Working through substitutions in a nanobody against a PhnB-like protein from Naegleria

The target is a PhnB-like domain-containing protein from Naegleria, and the sequence used here may be only one domain of it. The binder is a nanobody, a single antibody domain. Every structure and every verdict on binding below was computed, and nothing was measured at the bench. Numbering runs sequentially along each chain as shown.

Target sequence: MSQLALHPYLFFPGNCHEAMNYYQSILGGKLQILKADEEAEKRCPSMKGKVMHSCLQLDSGNVLQGSDDPNNSQVTHSGFSLSITAKSVEEGEKLFQALSNDGKVTMAFGKTSFSAGFGTCKDKYGVGWMVYVCTGNQSVSTTQ

The site on the target combines a greasy patch (Tyr9, Phe11, Leu34, Met47, Met52) with a charged and polar rim. Glu39, Ala40 and Arg43 sit on a helix beside it, Asp37 and Asp69 to Asn71 lie in loops, and His53, Ser67 and Asp68 are on strands.

Starting binder sequence: EVQLVESGGGLVQAGGSLRLSCVASGIGANLFVMAWYRQPPGNERDWVATIAPAWTAYADSVKGRFTVSRDNAKNTLYLQMNSLEPEDTATYYCWDYMAKIWGQGTLVTVSS

The two are predicted to dock like this:
């Protein structure tokens, strides 16, 4: 266990606080948010209301991080998706419905040749997601 | 038990340069989200610059003259100060947003 840790780090155009609370409400876990302090906001108005760093640590130990970018208000989330493994179809459906709410479904959640439940979406912040159901009799490809 | 120690302050003539260092030590020490603040004589601490994983930001009064950087291998935060003015005279502090710890400060005096 040589042990680089790899964590997604998302940038937001000013709504990181809202987005990270939203993810906590869906995924659970412990959320820490660092906002710009009052003195920094006085000296750099583009930092007003901005999140400098945030960290959502899931119960699994996996981590999702993010911040606003005070120097770039035009942020897009393309070329990647975040993948979540659910332990049941019921859990997967709940996660998918929550993540896709006010967003766009890109592949409807349902049974596929490789999963009892799979779907993809863009959430309301433009972040892409995949939800996979992994049951006790069906392994993710990492078990080989 | 994180500790921050600044150094590199001193007396410099206007127009000169200094590089300040802030060394982080202790279990859990890192330089993830850090800031430089300064406290001019008789005034409150005032924000100078912030460095986060993917960006930096500066107070308008120091933009173009000061540069914040870090060397993670040495657990050291730097502030390169160029074109110093007498108004830059202050005690400079580093701040660790994650640990919520201030350093002890290092005095910079800029003479005309």
């Amino acid at each position: 266990m040589s042990q680089l840790a790899l964590h997604p780090y998302l940038f937001f155009p000013g709504n990181c606080h809202e987005a990270m609370n939203y993810y906590q409400s869906i995924l659970g876990g412990k959320l820490q948010i660092l906002k710009a302090d009052e003195e920094a906001e006085k000296r750099c108005p583009s930092m007003k209301g901005k999140v400098m760093h945030s960290c959502l640590q899931l119960d699994s130990g996996n981590v999702l991080q993010g911040s606003d970018d005070p120097n770039n208000s035009q942020v897009t989330h393309s070329g990647f998706s975040l993948s979540i493994t659910a332990k049941s179809v019921e859990e997967g459906e709940k996660l998918f419905q929550a993540l896709s709410n006010d967003g766009k479904v890109t592949m409807a959640f349902g049974k596929t040749s490789f999963s009892a439940g799979f779907g993809t979406c863009k959430d309301k912040y433009g972040v892409g997601w995949m939800v996979y159901v992994c049951t006790g009799n069906q392994s993710v490809s990492t078990t080989q | 038990e994180v500790q921050l120690v600044e150094s590199g302050g001193g007396l410099v003539q206007a127009g000169g340069s200094l590089r300040l260092s802030c060394v982080a030590s202790g279990i859990g020490a890192n330089l993830f989200v850090m800031a430089w603040y300064r406290q001019p004589p008789g005034n409150e601490r005032d924000w100078v610059a912030t460095i986060a994983p993917a960006w930096t930001a500066y107070a308008d009064s120091v933009k173009g003259r000061f540069t914040v950087s870090r060397d993670n291998a040495k657990n050291t935060l730097y502030l390169q100060m160029n074109s110093l003015e007498p108004e830059d005279t202050a005690t400079y502090y580093c701040w660790d947003y994650m640990a919520k710890i201030w350093g002890q400060g290092t005095l910079v005096t800029v003479s005309s």

In the starting model, the binder's Trp55 (CDR2) lay against the target's Met47, Met52 and Pro70, and its side chain hydrogen-bonded to the backbone of Asp68. Tyr97 (CDR3) and Val33 (CDR1) covered Leu34 and Met52, and Phe32 (CDR1) met His53. From the binder's framework, Trp47 covered the helix, Asp46 formed a salt bridge with Arg43 despite sitting near the like-charged Glu39, and Tyr37 hydrogen-bonded to Asp37.

The first variant carried Tyr97 to Phe, which removes one hydroxyl from CDR3. The old Tyr rested on the target's Leu34 and Met52. The complex between the target and the Tyr97 to Phe variant was predicted to bind about as tightly as the parent, so the parent stayed. Phe97 kept Met52 but lost Leu34, while the binder's Ala52 and Ala54 picked up Met52 and Asp69. The aromatic ring probably matters more here than the hydroxyl.

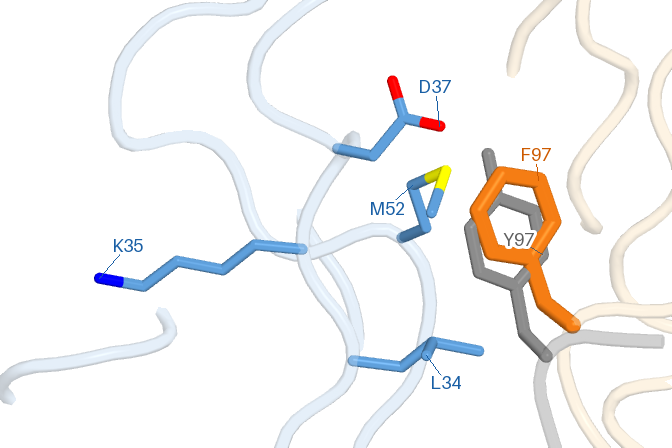
Close-up of Tyr97 to Phe, with the old side chain gray, the new one orange and the target's Leu34, Lys35, Asp37 and Met52 blue. Throughout, dashed lines are the polar contacts of just the one model drawn; the text follows the consensus of the predictions, so the two can differ.

Next came Phe32 to Val in CDR1, where the Phe lay against the target's His53. Note: Phe32 to Val was expected to leave the complex with the target about unchanged, and it was not carried forward. Val32 still touched His53, so a smaller greasy side chain seems to be enough at this spot.

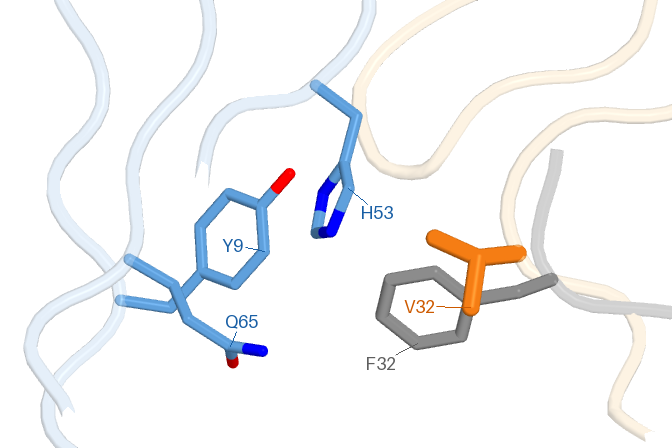
Close-up of Phe32 to Val, with the target's Tyr9, His53 and Gln65.

Trp55 to Phe tested the middle of CDR2, where the Trp covered Met47, Met52 and Pro70 and hydrogen-bonded to the backbone of Asp68. Consequence of Trp55 to Phe: binding was predicted to be roughly preserved, and the parent was kept. Phe55 held all three greasy contacts but lost the hydrogen bond, and the one from the backbone of the binder's Thr56 to Asn71 went too. Ala54 gained Asp69. The greasy contacts probably carry much of this residue's worth.

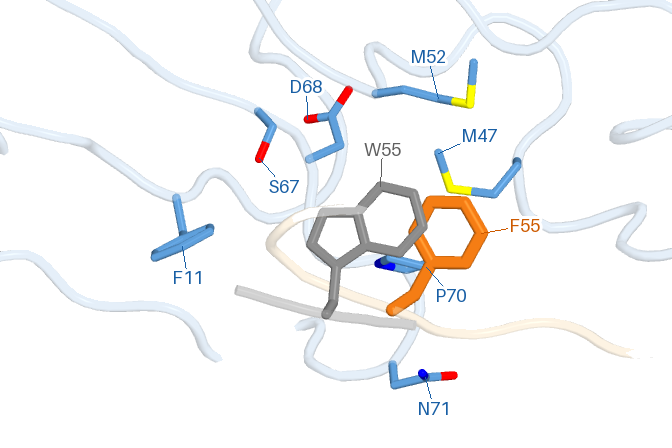
Close-up of Trp55 to Phe, with the target's Phe11, Met47, Met52, Ser67, Asp68, Pro70 and Asn71.

Tyr97 to Trp put a larger aromatic residue where Tyr touched Leu34 and Met52. The substitution was predicted to make binding weaker, and it was dropped. The model gave no placement of Trp97 reliable enough to read contacts from. Since Phe was tolerated here, extra bulk is the likelier problem.

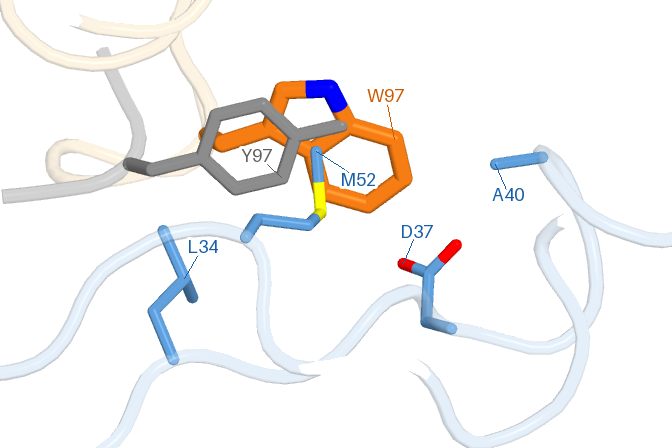
Close-up of Tyr97 to Trp, with the target's Leu34, Asp37, Ala40 and Met52.

Trp55 to Asn swapped the large ring over Met47, Met52 and Pro70 for a small polar side chain. The binder bearing Trp55 to Asn was predicted to stick to the target worse than the parent, which therefore stayed. No dependable contacts could be read for Asn55. A short amide probably cannot replace the greasy surface that Trp, or Phe, offers the two methionines.

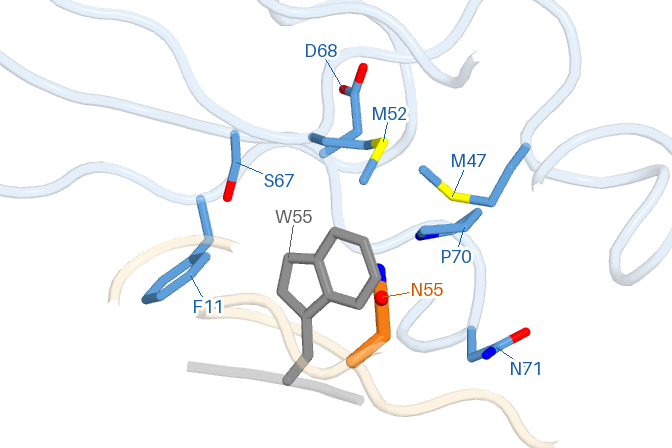
Close-up of Trp55 to Asn, with the target's Phe11, Met47, Met52, Ser67, Asp68, Pro70 and Asn71.

Tyr58 to Asn changed a CDR2 residue at the edge of the interface, where the Tyr only grazed the target's Arg43 and Cys44. The complex between the target and the Tyr58 to Asn variant was predicted to bind more tightly than the parent, and Asn58 was carried forward. The new side chain grazed the same two residues, so the contacts do not explain the gain.

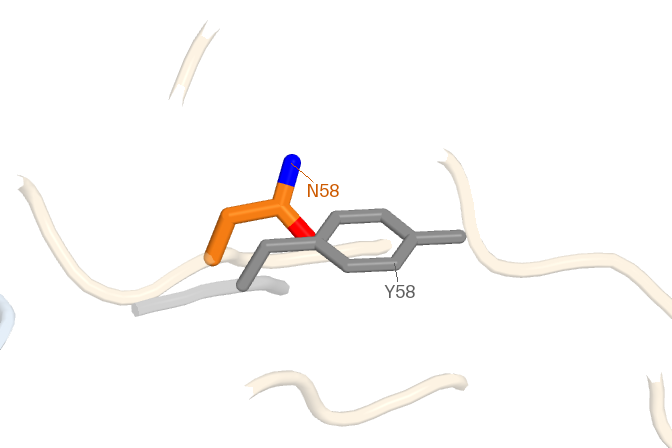
Close-up of Tyr58 to Asn, where no target residue is close enough to be drawn.

With Asn58 in the parent, Ala99 to Asn was tried in CDR3, at a residue with no steady contact to the target. Note: Ala99 to Asn was expected to leave the complex about unchanged, and the parent stayed. Asn99 found no steady contact either, although the binder's Ala52 gained one with Met52. A position facing nothing in particular has little to offer a new polar group.

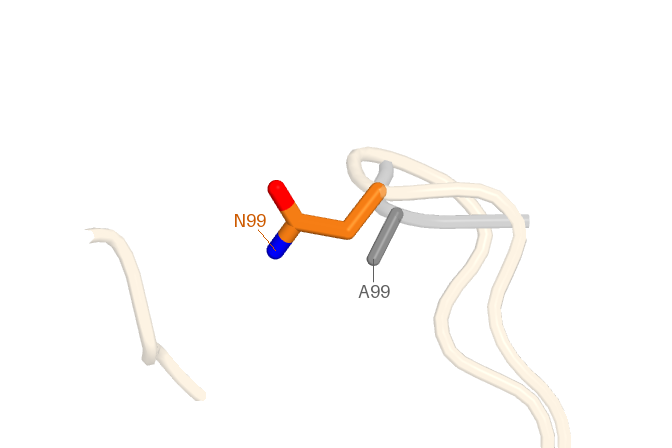
Close-up of Ala99 to Asn, where no target residue is close enough to be drawn.

Trp55 to His kept an aromatic ring over Met47, Met52 and Pro70, but a smaller and more polar one. Consequence of Trp55 to His: binding was predicted to be greatly weakened, and the variant was rejected. The model did not settle His55 well enough to list contacts. Because Phe held up here, being aromatic is evidently not sufficient, and the polarity of His is the likely fault.

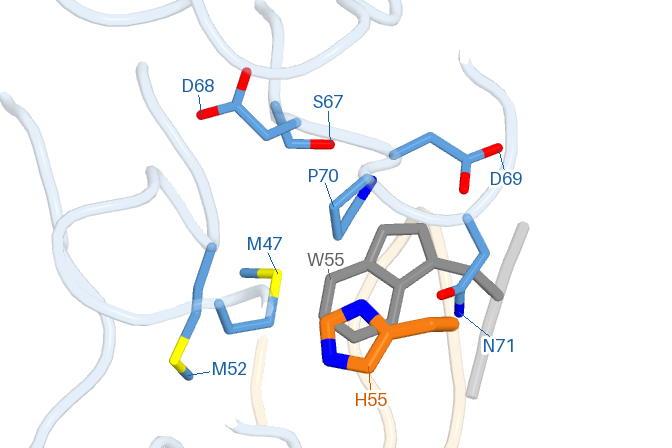
Close-up of Trp55 to His, with the target's Met47, Met52, Ser67, Asp68, Asp69, Pro70 and Asn71.

Asn58 to Ile returned to the recently changed position, where Asn grazed Arg43 and Cys44. This substitution was predicted to make binding no different, near enough, and Asn58 was retained. Ile58 had no steady contact, yet the whole pose shifted. The binder lost the hydrogen bond from Tyr37 to Asp37 and the salt bridge from Asp46 to Arg43, while Pro53 met Tyr9, Trp55 met Cys44 and Ala57 met Arg43. Those gains may have roughly offset the losses.

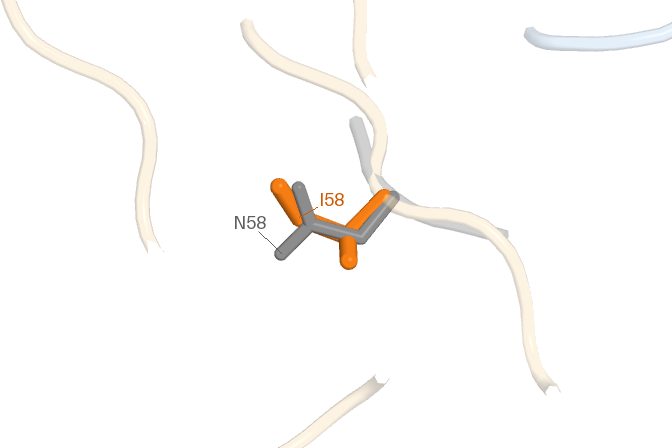
Close-up of Asn58 to Ile, with the old binder laid onto the new pose and no target residue close enough to be drawn.

Thr50 to Arg placed a long, positively charged side chain in CDR2, where Thr made only slight contact with the target's Met52. The binder bearing Thr50 to Arg was predicted to stick to the target far worse than the parent, so Thr50 remained. Arg50 had no trustworthy placement. Bulk and charge beside a greasy methionine are the probable cause.

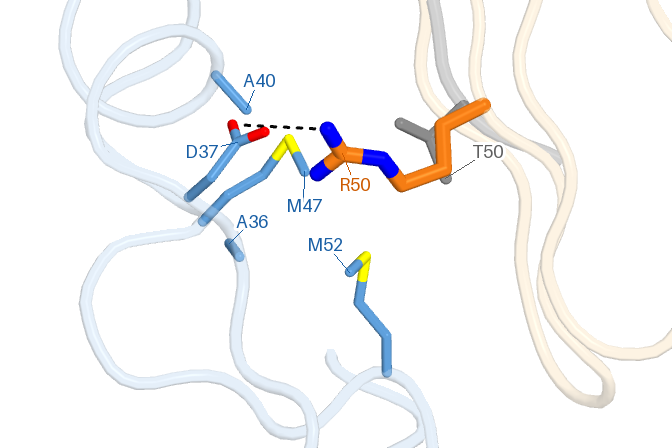
Close-up of Thr50 to Arg, with the target's Ala36, Asp37, Ala40, Met47 and Met52.

Phe32 to Leu tried another greasy side chain in CDR1, where Phe now touched both Tyr9 and His53. The complex between the target and the Phe32 to Leu variant was predicted to bind about as tightly as the parent, which was kept. Leu32 held His53 but not Tyr9, and the binder's Asp46 lost some of its contact with Arg43. As with Val, greasy character seems to suffice without the ring.

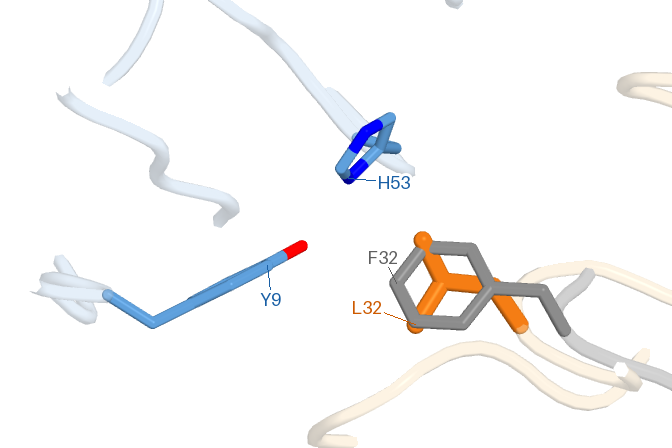
Close-up of Phe32 to Leu, with the target's Tyr9 and His53.

Tyr97 to Gly removed the whole side chain that covered Leu34 and Met52 and hydrogen-bonded to Asp37. Note: Tyr97 to Gly was expected to weaken the complex with the target severely, and it was discarded. No reliable contacts remained to be read at Gly97. Gly has no side chain to cover the greasy patch, which probably accounts for the loss.

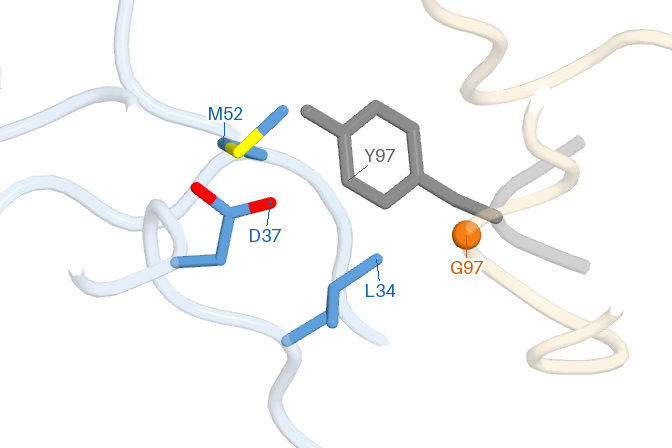
Close-up of Tyr97 to Gly, with the target's Leu34, Asp37 and Met52.

Tyr97 to Asp put a negative charge in the same place, against Leu34, Met52 and the acidic Asp37. Consequence of Tyr97 to Asp: binding was predicted to be greatly weakened, and Tyr97 stayed. Asp97 could not be placed with any assurance. It offers no greasy surface, and its charge would probably be repelled by Asp37.

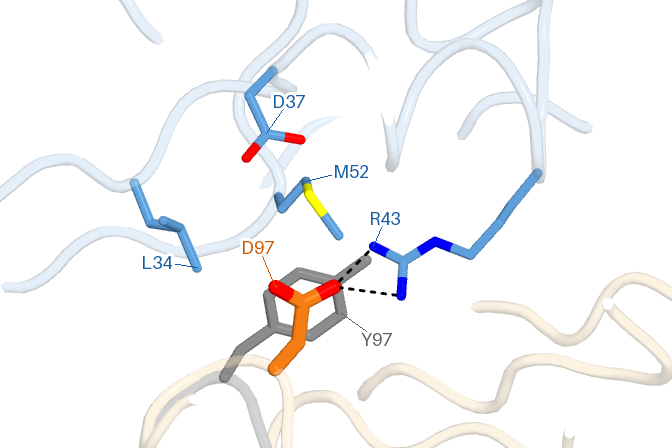
Close-up of Tyr97 to Asp, with the target's Leu34, Asp37, Arg43 and Met52.

Val33 to Ile added one carbon to a CDR1 side chain resting on the target's Met52. The substitution was predicted to make binding stronger, and Ile33 joined Asn58 in the parent. Ile33 touched the same methionine. A slightly larger greasy side chain may fill the space there better, though the contact list shows no new partner.

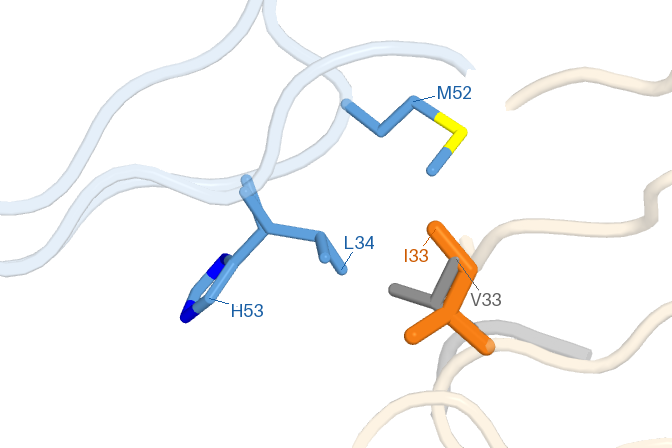
Close-up of Val33 to Ile, with the target's Leu34, Met52 and His53.

Ala54 to Gly trimmed a CDR2 methyl group that lay against the target's Phe11. The binder bearing Ala54 to Gly was predicted to stick to the target better than the parent, and Gly54 was carried forward. Gly54 itself only skimmed Phe11 and Asp69, but the neighboring Trp55 now reached Phe11 and hydrogen-bonded to Ser67 instead of the backbone of Asp68. Removing the methyl probably made room for the Trp.

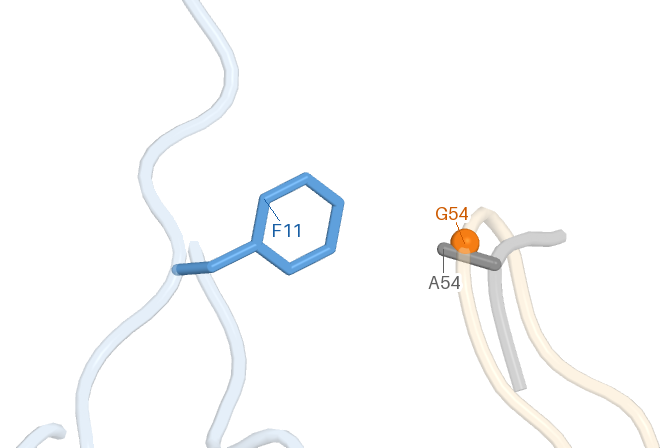
Close-up of Ala54 to Gly, with the target's Phe11.

Trp55 to Lys then replaced that Trp, which covered Phe11, Met47, Met52, Asp69 and Pro70 and hydrogen-bonded to Ser67. The complex between the target and the Trp55 to Lys variant was predicted to bind far less tightly than the parent, and Trp55 was kept. Lys55 had no dependable placement. Asp68 and Asp69 are nearby, but their opposite charge evidently did not make up for the lost aromatic surface.

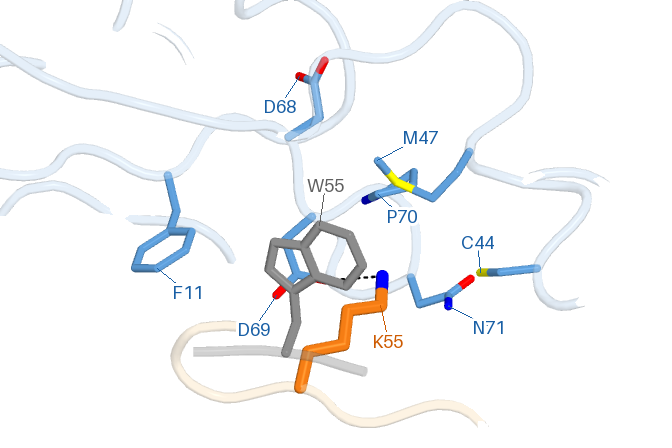
Close-up of Trp55 to Lys, with the target's Phe11, Cys44, Met47, Asp68, Asp69, Pro70 and Asn71.

The best design overall was therefore the parent carrying Tyr58 to Asn, Val33 to Ile and Ala54 to Gly, predicted to bind far better than the starting nanobody.

Final binder sequence: EVQLVESGGGLVQAGGSLRLSCVASGIGANLFIMAWYRQPPGNERDWVATIAPGWTANADSVKGRFTVSRDNAKNTLYLQMNSLEPEDTATYYCWDYMAKIWGQGTLVTVSS

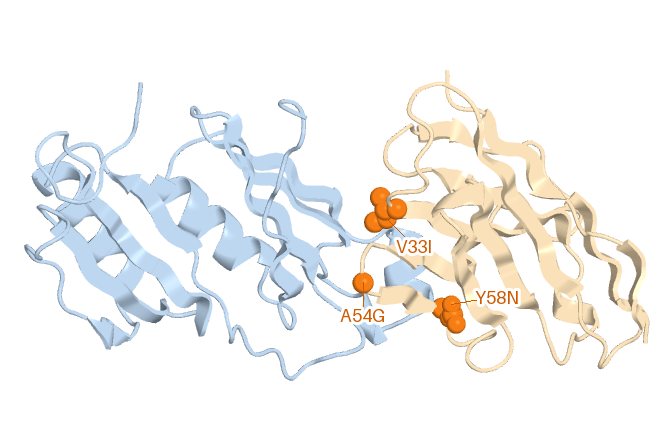
The whole final complex, with the target pale blue, the binder pale orange and the side chains that differ from the start shown as orange spheres.

Taken together, the predictions favor a binder that covers this target's greasy patch with well-fitted, uncharged side chains. Position 55 wants a large greasy aromatic: Trp or Phe served, while Asn, His and Lys did not. Position 97 wants a ring of Tyr or Phe size, since Trp, Gly and Asp all lost ground. Position 33 favors Ile over Val against Met52, and position 32 accepts Phe, Leu or Val near His53. Gly at 54 seems to help by freeing Trp55. At 58, Asn improved on Tyr and Ile roughly matched Asn, so shedding the Tyr may matter more than what replaces it, though the contacts leave that open. Arg at 50 is best avoided. Around the rim, the modelled salt bridge from Asp46 to Arg43 and the hydrogen bond from Tyr37 to Asp37 look worth keeping, although neither residue was itself varied.